Picture a protein surface crowded with arginines. Arg2, Arg26, Arg44 and Arg52 all lie in or beside the site, and acidic residues, Glu49, Asp53 and Glu61, are scattered among them. Through the middle runs a loop of a different character, Phe57, Val58, Trp59 and Pro60, largely greasy. A binder here has to satisfy charges of both signs and also cover a hydrophobic patch. Which side chains can do that side by side?

The target is an NAD-dependent epimerase/dehydratase family protein from Pseudomonadaceae, and the sequence shown may be one domain of it. The binder is an antibody Fv, with one heavy and one light variable domain. Both the structures and the outcomes here are computed: predicted interface scores, not measured affinities, decide every label. Residues are numbered straight along each chain.

Target sequence: MRILLVGAGGFIGRHLHAALRAASHRVLASARRPDPAAPGDWCRLDLAELARDPQAFVWPEGVELVINAAGLLSTDGKQLHEVQHRGACALFELAAAHGARVLQISALGAEP

Starting design, heavy and light chains: VH: EVQLVESGGGLVQPKGSLKLSCAASGFTFSNFYYNWVRQAPGKGLEWVARINYKSKDYVTYYADSVKDRFTISRDDSQSMLYLQMNNLKTEDTAMYYCVRGHFRYWGQGTSVTVSS VL: DIQMTQSPASLSASVGETVTITCRASGNDSGSFAWFQQKQGKSPQLLVYNGAALADGVPSRFSGSGSGTQYSLKINSLQPEDFGSYYCQHLSASGNTFGGGTKLEIK

In silico complex, binder last:
């Protein structure tokens, strides 16, 4: 399955990235600043930038599923939540326009 | 197969006009936004214009070098992209490429020569 | 308007070498970055999009990197078919800017 994994550099995102690759899915991982030494295929995506200019992001061909794991463990509270929400909405609108399904990861059940 | 085929290029005098066409096939034309990009002989690439799709109100954008002289337009029912070029200058001499949205698909280009 | 400064303007290298082409934007906005290859007499072909993603069919010896205003294209283990011109691009909803280009000659 061709998957766009948003927020793949974060805590939950790294575990999802590894698990999806181990299950032999074709994953395009994204982060605000991709690490060139990290394994797998990466692109740059910042949800705040996406919210402001969604058409600047080049949609990867053949994406069937978008998983958003961005911002689940952010340290900058209220304002980051608002920007992440608007960015997630823009991401889902792009996914719908390209026929991709969406899965939003929730941190609600996460405990230390 | 995605195809973009430009036409309408040729030789034209300064201050003249020319209309370029781009015929698209192999995909749903109305789903995408489009660009024109040009390349002067022996020079680099220069973006010229963009037109968005219907749900974005067909908004257009132009490079400063062509603003108020060129008009990009589209006909979704005919799967056609156009570039109307008025008040042409010798600096407009270039190969003109029709380009789909995110620049993955390019036509072969049509040549425009503006010569006094 | 975002201006793109691409360097070097020309580059000569041998097969098997690794080369790097750089591009600097005059400002930082919400746009994305791409790299194109153009062979003599042909239309440009997309190599890298969204800063780092390889377009389908592009060999893994190509890689893009960077963030903010500075971006690089790296070609490992240069092959004879890699000669040609390379362009960076800044893409936004309101416009596009290409870098001035790099002519890569293999020898």

Each design changes the incumbent, meaning the best design so far, and is compared with it.

We begin on the light chain, with aspartate in place of Ser30 in the first CDR loop and threonine in place of Ala53 in the second. The pair is computed to be strongly unfavorable, so the incumbent stays. Ser30 packs against target Glu49 and Arg52, while Ala53 pairs backbone to backbone with target Trp42. With the edits, the model finds no placement it trusts. An acid near Glu49 may be unwelcome, but the two edits can't be separated.

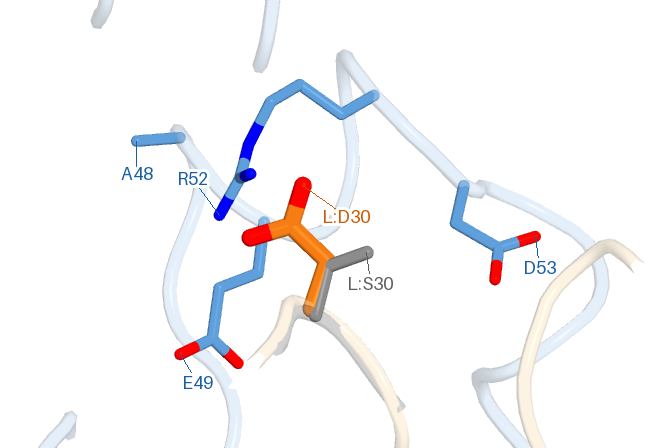
Light chain Ser30 to aspartate, laid onto the earlier design's pose near target Glu49 and Arg52, with the old side chain in gray, the new one in orange and target residues in blue. These views use one predicted model apiece and draw its polar contacts as dashes; the discussion ignores those that don't recur across predictions.

Next comes phenylalanine in place of light Tyr49, a framework residue beside the second CDR loop. This edit is computed to be strongly unfavorable, and the incumbent is unchanged. Tyr49 packs on target Val58 and Pro60. Phenylalanine keeps the ring and loses only the hydroxyl, yet the predicted complex is no longer reliable. The hydroxyl seems to matter, though the listed contacts don't show what it does.

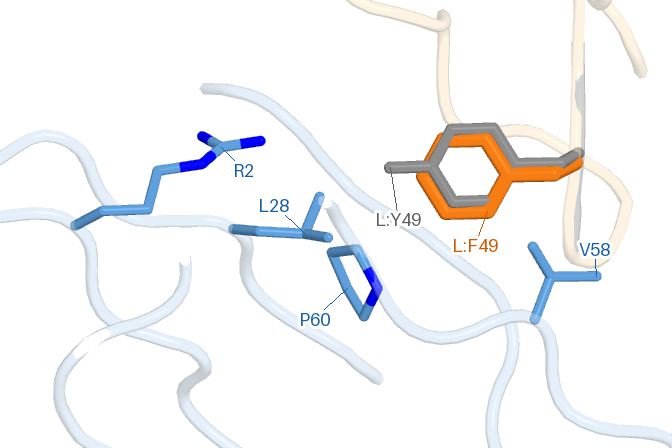
Light chain Tyr49 to phenylalanine, near target Val58 and Pro60.

Now glycine in place of heavy Arg100, in the third CDR loop, together with arginine in place of light Gly31, in the first. This design is computed to be neutral, and the incumbent holds. Heavy position 100 has no lasting target contact before or after. Light Arg31 packs on target Asp53 but also sits near Arg52, which has the same charge. Elsewhere, heavy His102 loses hydrogen bonds to the backbone of Gln55 and Phe57, while heavy Arg104 gains one to the backbone of Trp59. Gains and losses may simply cancel.

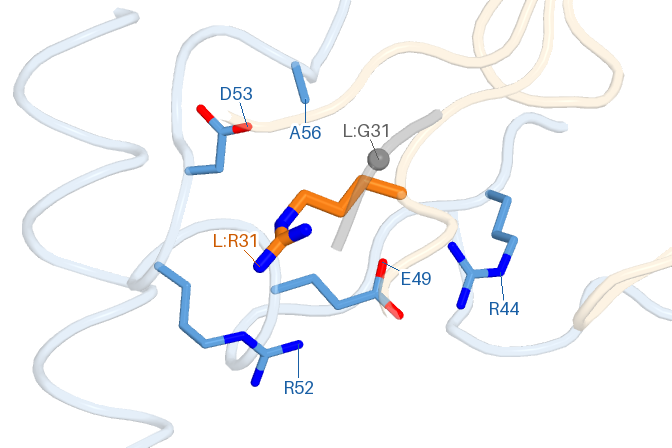
Light chain Gly31 to arginine, near target Arg52 and Asp53.

Consider arginine in place of light Ala55, in the second CDR loop. The edit is computed to be favorable, and this design becomes the incumbent. Neither alanine nor arginine makes a steady contact with the target here, so the residue's own contacts don't explain the gain. What changes is nearby: light Asp56 adds a salt bridge to target Arg2, and heavy Arg104 gains a hydrogen bond to the backbone of Trp59. Those may be part of the answer.

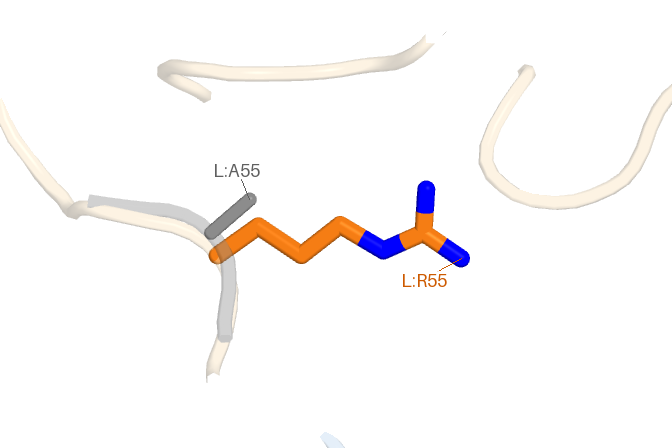
Light chain Ala55 to arginine, with no target residue close enough to be drawn.

Leucine in place of light Asn50 is a change at the center of the second CDR loop. It is computed to be strongly unfavorable; the incumbent remains. Asn50 does a lot: it packs on target Cys43, Phe57 and Val58, pairs through its backbone with Arg44, and uses its side chain to hydrogen-bond the backbone of Val58. Leucine is similar in size but has no polar group to make that last bond, which probably hurts. No dependable pose comes back.

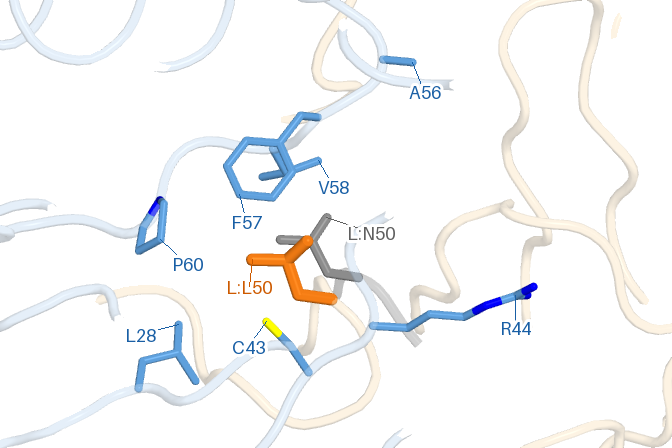
Light chain Asn50 to leucine, near target Arg44, Phe57 and Val58.

Two light-chain edits follow: glutamine in place of Tyr49, and proline in place of Leu91 in the third CDR loop. Together they are computed to be strongly unfavorable, and the incumbent stays put. Glutamine still packs on target Val58 and hydrogen-bonds the backbone of Ala56 and Val58, but the packing on Pro60 is gone. Proline loses Leu91's packing on Ala56. The whole pose shifts, and heavy Asn52, Tyr53 and His102 all give up hydrogen bonds to Gln55. Losing the aromatic ring is a plausible cause, though proline may share the blame.

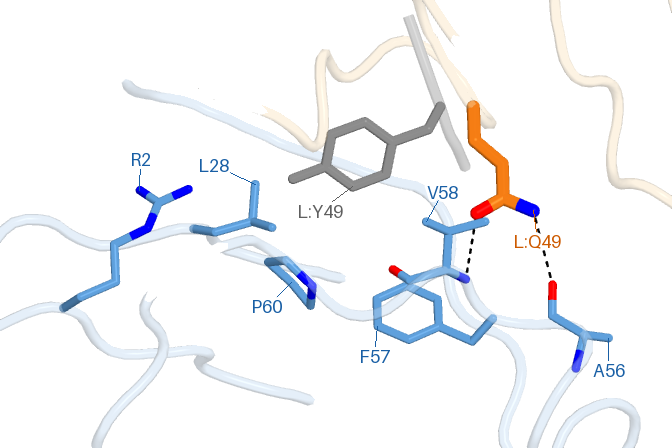
Light chain Tyr49 to glutamine, near target Ala56, Val58 and Pro60.

On the heavy chain, we put threonine in place of Lys56, in the second CDR loop. The edit is computed to be strongly unfavorable, so nothing is carried forward. That is a puzzle, because Lys56 makes only a slight contact with target Gln55. Threonine is shorter and uncharged, and the model can't settle on a pose with it. The contacts don't tell us why.

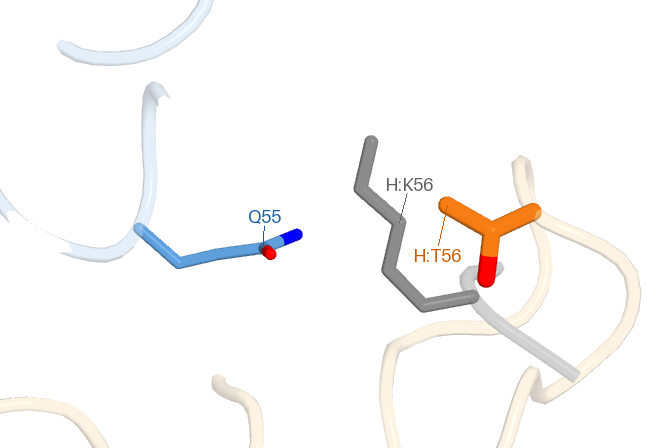
Heavy chain Lys56 to threonine, near target Gln55.

Here histidine takes the place of heavy Tyr105, in the third CDR loop, and asparagine the place of light Tyr49. The design is computed to be strongly unfavorable, and the incumbent is kept. Heavy Tyr105 hydrogen-bonds target Glu61; light Tyr49 covers Val58 and Pro60. Asparagine is smaller and has no ring, so that cover is probably lost. The pose is untrustworthy, and the share owed to histidine is unknown.

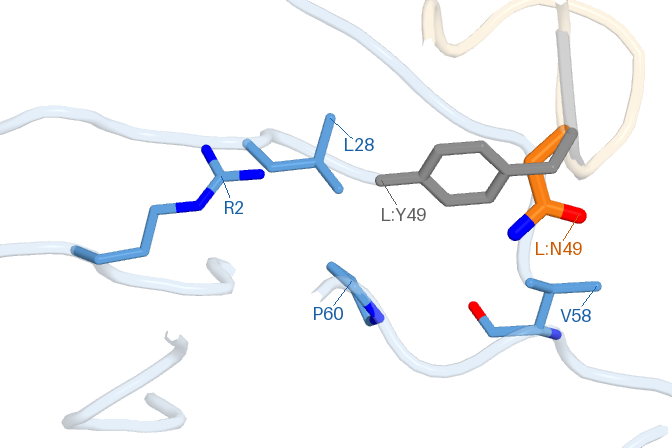
Light chain Tyr49 to asparagine, laid onto the earlier design's pose near target Val58 and Pro60.

Back on the light chain, the edits are glutamine in place of Ser32, in the first CDR loop, and histidine in place of Tyr49. They are computed to be strongly unfavorable as a pair, leaving the incumbent as it was. The Ser32 side chain hydrogen-bonds the backbone of target Ala56, and glutamine is a good deal bulkier. Histidine is aromatic, but smaller and more polar than tyrosine. Either change could be the reason that no firm pose emerges.

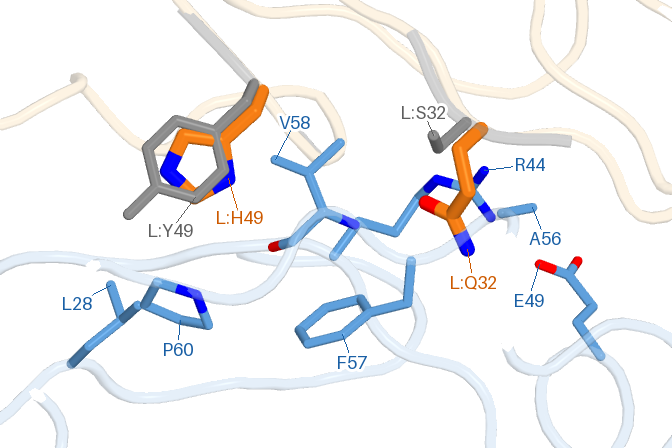
Light chain Ser32 to glutamine and Tyr49 to histidine, near target Ala56, Val58 and Pro60.

Aspartate in place of light Asn50 is about as small a change in shape as one can make. Even so, it is computed to be strongly unfavorable, and the incumbent survives. Size can hardly be the issue. Aspartate swaps a neutral amide for a negative charge, and leucine lacks the amide too, so the amide itself is the likely requirement beside the Val58 backbone. Arg44 close by evidently doesn't rescue the acid in the model.

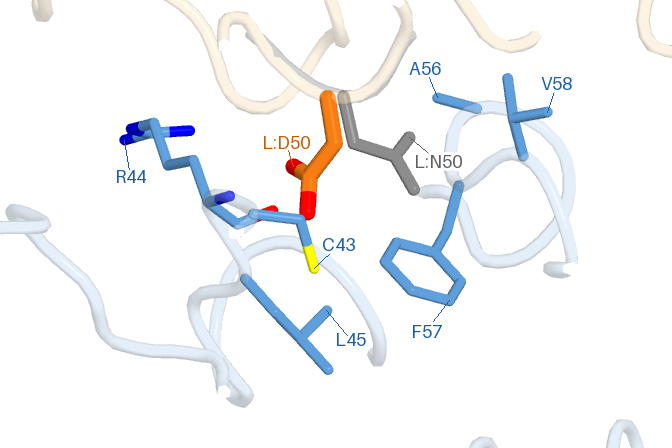
Light chain Asn50 to aspartate, laid onto the earlier design's pose near target Arg44, Phe57 and Val58.

Another light-chain pair: leucine in place of Ser32 and glutamine in place of Asp56, the latter in the second CDR loop. The design is computed to be strongly unfavorable, with no change of incumbent. In the incumbent, Asp56 forms salt bridges with target Arg2 and Arg26, and Ser32 holds the backbone of Ala56. Glutamine has no charge to offer the arginines, and leucine can't hydrogen-bond through its side chain. Both losses look costly, but the predicted pose is too uncertain to divide them.

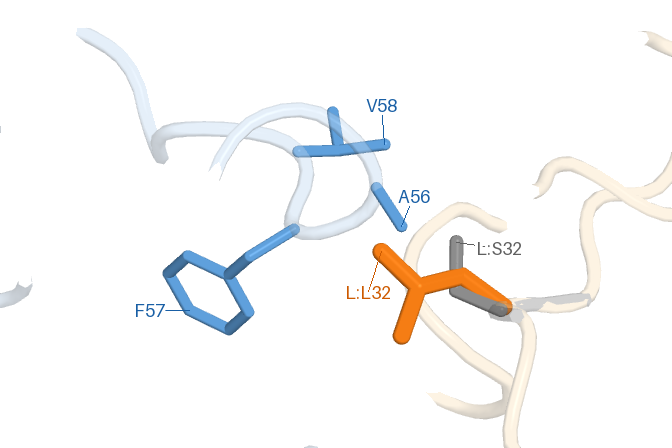
Light chain Ser32 to leucine, laid onto the earlier design's pose near target Ala56, Phe57 and Val58.

Isoleucine now stands in place of heavy Tyr53, in the second CDR loop, and methionine in place of light Ala93, in the third. The outcome is computed to be neutral, and the incumbent keeps its place. Tyr53's hydrogen bond to target Gln55 disappears. Light residue 93 keeps its backbone hydrogen bond to Asp53, and the longer methionine also packs on Gln55. One contact may pay for the other.

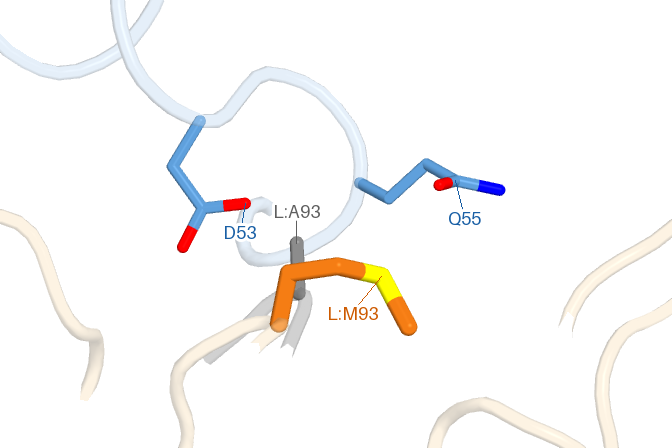
Light chain Ala93 to methionine, near target Asp53 and Gln55.

Arginine replaces heavy Tyr105, and lysine replaces light Tyr49. This design is computed to be strongly unfavorable, and the incumbent carries on. Arginine might be expected to suit target Glu61, but any such benefit doesn't show. Lysine brings a positive charge and no ring to the Val58 and Pro60 patch, on a surface already rich in arginine, which is a likely problem. Once more, the model offers no pose to rely on, and the edits remain entangled.

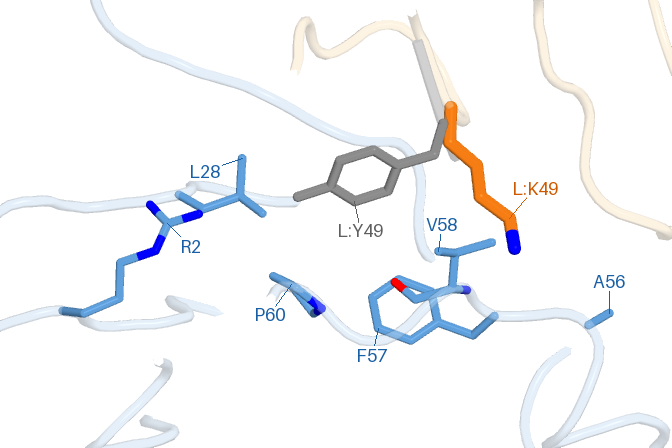
Light chain Tyr49 to lysine, laid onto the earlier design's pose near target Val58 and Pro60.

Take glutamine in place of heavy Asn52, in the second CDR loop. It is computed to be favorable, and the design becomes the new incumbent. The amide group is the same, on a side chain one carbon longer, and the hydrogen bond to target Gln55 is kept. Oddly, two contacts vanish elsewhere: heavy Tyr33's bond to the backbone of Gln55 and light Asp56's salt bridge to Arg2. The extra length may suit Gln55 better, but the contact list doesn't demonstrate it.

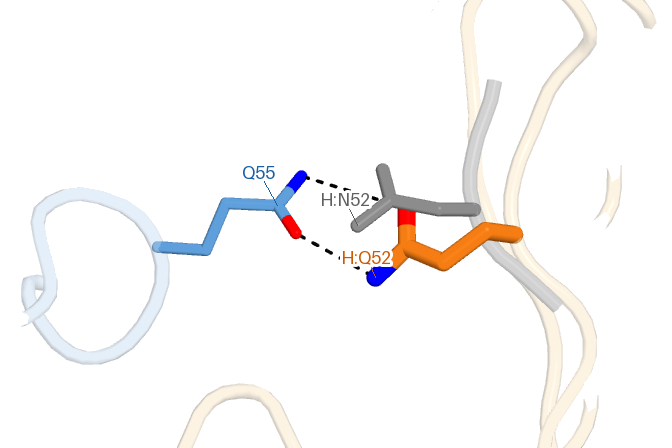
Heavy chain Asn52 to glutamine, near target Gln55.

In the third heavy CDR loop, asparagine goes in place of Arg104 and leucine in place of Tyr105. The pair is computed to be strongly unfavorable, and the incumbent stands. Arg104 forms a salt bridge with target Glu61, and Tyr105 hydrogen-bonds the same residue. Asparagine manages a hydrogen bond to Glu61 but no salt bridge; leucine makes no steady contact. Light Arg55 picks up a salt bridge to Glu61, apparently without making up the difference. Weaker pairing with that acid is the likely cost.

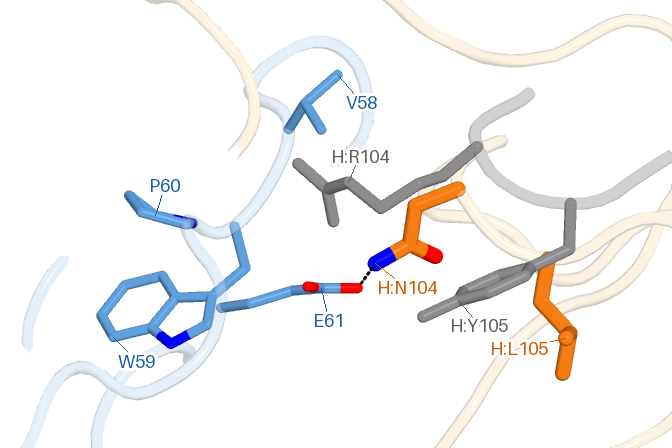
Heavy chain Arg104 to asparagine and Tyr105 to leucine, near target Glu61 and Trp59.

We turn to phenylalanine in place of heavy Tyr33, in the first CDR loop, with serine in place of light Ala93. The design is computed to be favorable and is the incumbent from here on. Phenylalanine still packs on target Gln55, and the tyrosine had already lost its hydrogen bond there. Serine keeps the backbone hydrogen bond to Asp53 and adds one from its side chain. That new bond is the visible gain, though the pair was never split.

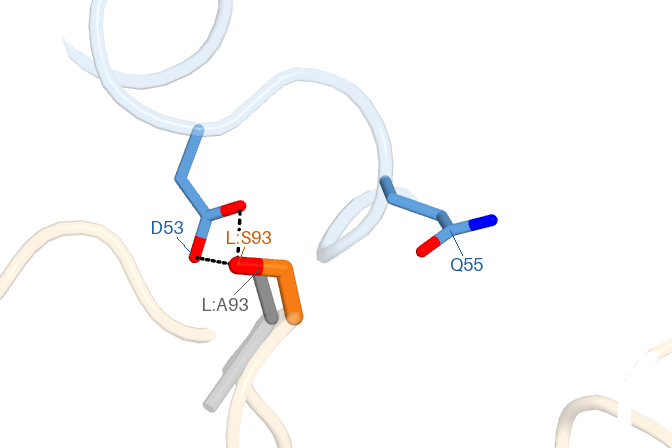
Light chain Ala93 to serine, near target Asp53 and Gln55.

Serine in place of light Asn28, in the first CDR loop, is computed to be neutral, so the incumbent is retained. Asn28 only grazes target Glu49, and serine, being smaller, makes no lasting contact. With so little at stake, little change is unsurprising.

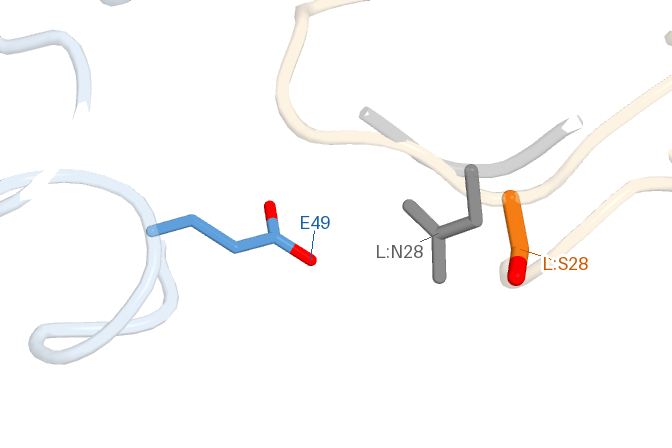
Light chain Asn28 to serine, near target Glu49.

That leaves the incumbent as the overall best: the starting design plus arginine at light 55, glutamine at heavy 52, phenylalanine at heavy 33 and serine at light 93. Against the starting design, it is computed to be strongly favorable, with a confidently predicted interface.

Final design, heavy and light chains: VH: EVQLVESGGGLVQPKGSLKLSCAASGFTFSNFFYNWVRQAPGKGLEWVARIQYKSKDYVTYYADSVKDRFTISRDDSQSMLYLQMNNLKTEDTAMYYCVRGHFRYWGQGTSVTVSS VL: DIQMTQSPASLSASVGETVTITCRASGNDSGSFAWFQQKQGKSPQLLVYNGAALRDGVPSRFSGSGSGTQYSLKINSLQPEDFGSYYCQHLSSSGNTFGGGTKLEIK

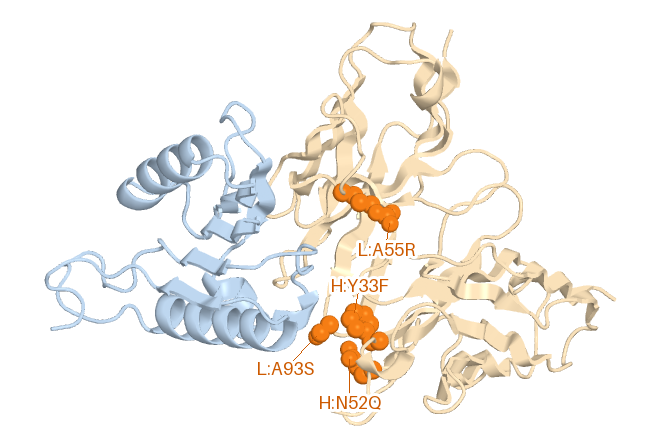
The whole final complex, with the target in pale blue, the binder in pale orange and the side chains that differ from the start as orange spheres.

So what does this target want from a binder, as far as the predictions go?

On the light chain, they favor tyrosine at 49, over Val58 and Pro60. Phenylalanine fails there alone; glutamine, asparagine, histidine and lysine fail in company. They favor asparagine at 50, where leucine and aspartate each fail alone, so keep the neutral amide. Asp56 faces Arg26, and a negative charge makes sense there, though its replacement was tested only alongside another edit. The same doubt covers Ser32, where a small polar residue looks best, and Ser30 and Ala53, best left alone for now. At 93, serine reaches Asp53, and methionine appears tolerable. Arginine at 55 helps for reasons the contacts leave open.

On the heavy chain, keep Arg104 and Tyr105 for Glu61; every edit there came in a pair, so their separate worth is unknown. Gln55 favors a long amide at 52 and accepts an aromatic ring at 33. Lys56 should stay, even though its contacts don't say why.

What should you avoid? Removing the ring or the hydroxyl at light 49, changing the amide at light 50, and giving up charges that pair with the target's arginines or with Glu61. All of this is advice from predictions, and whether any of these designs binds is still unknown.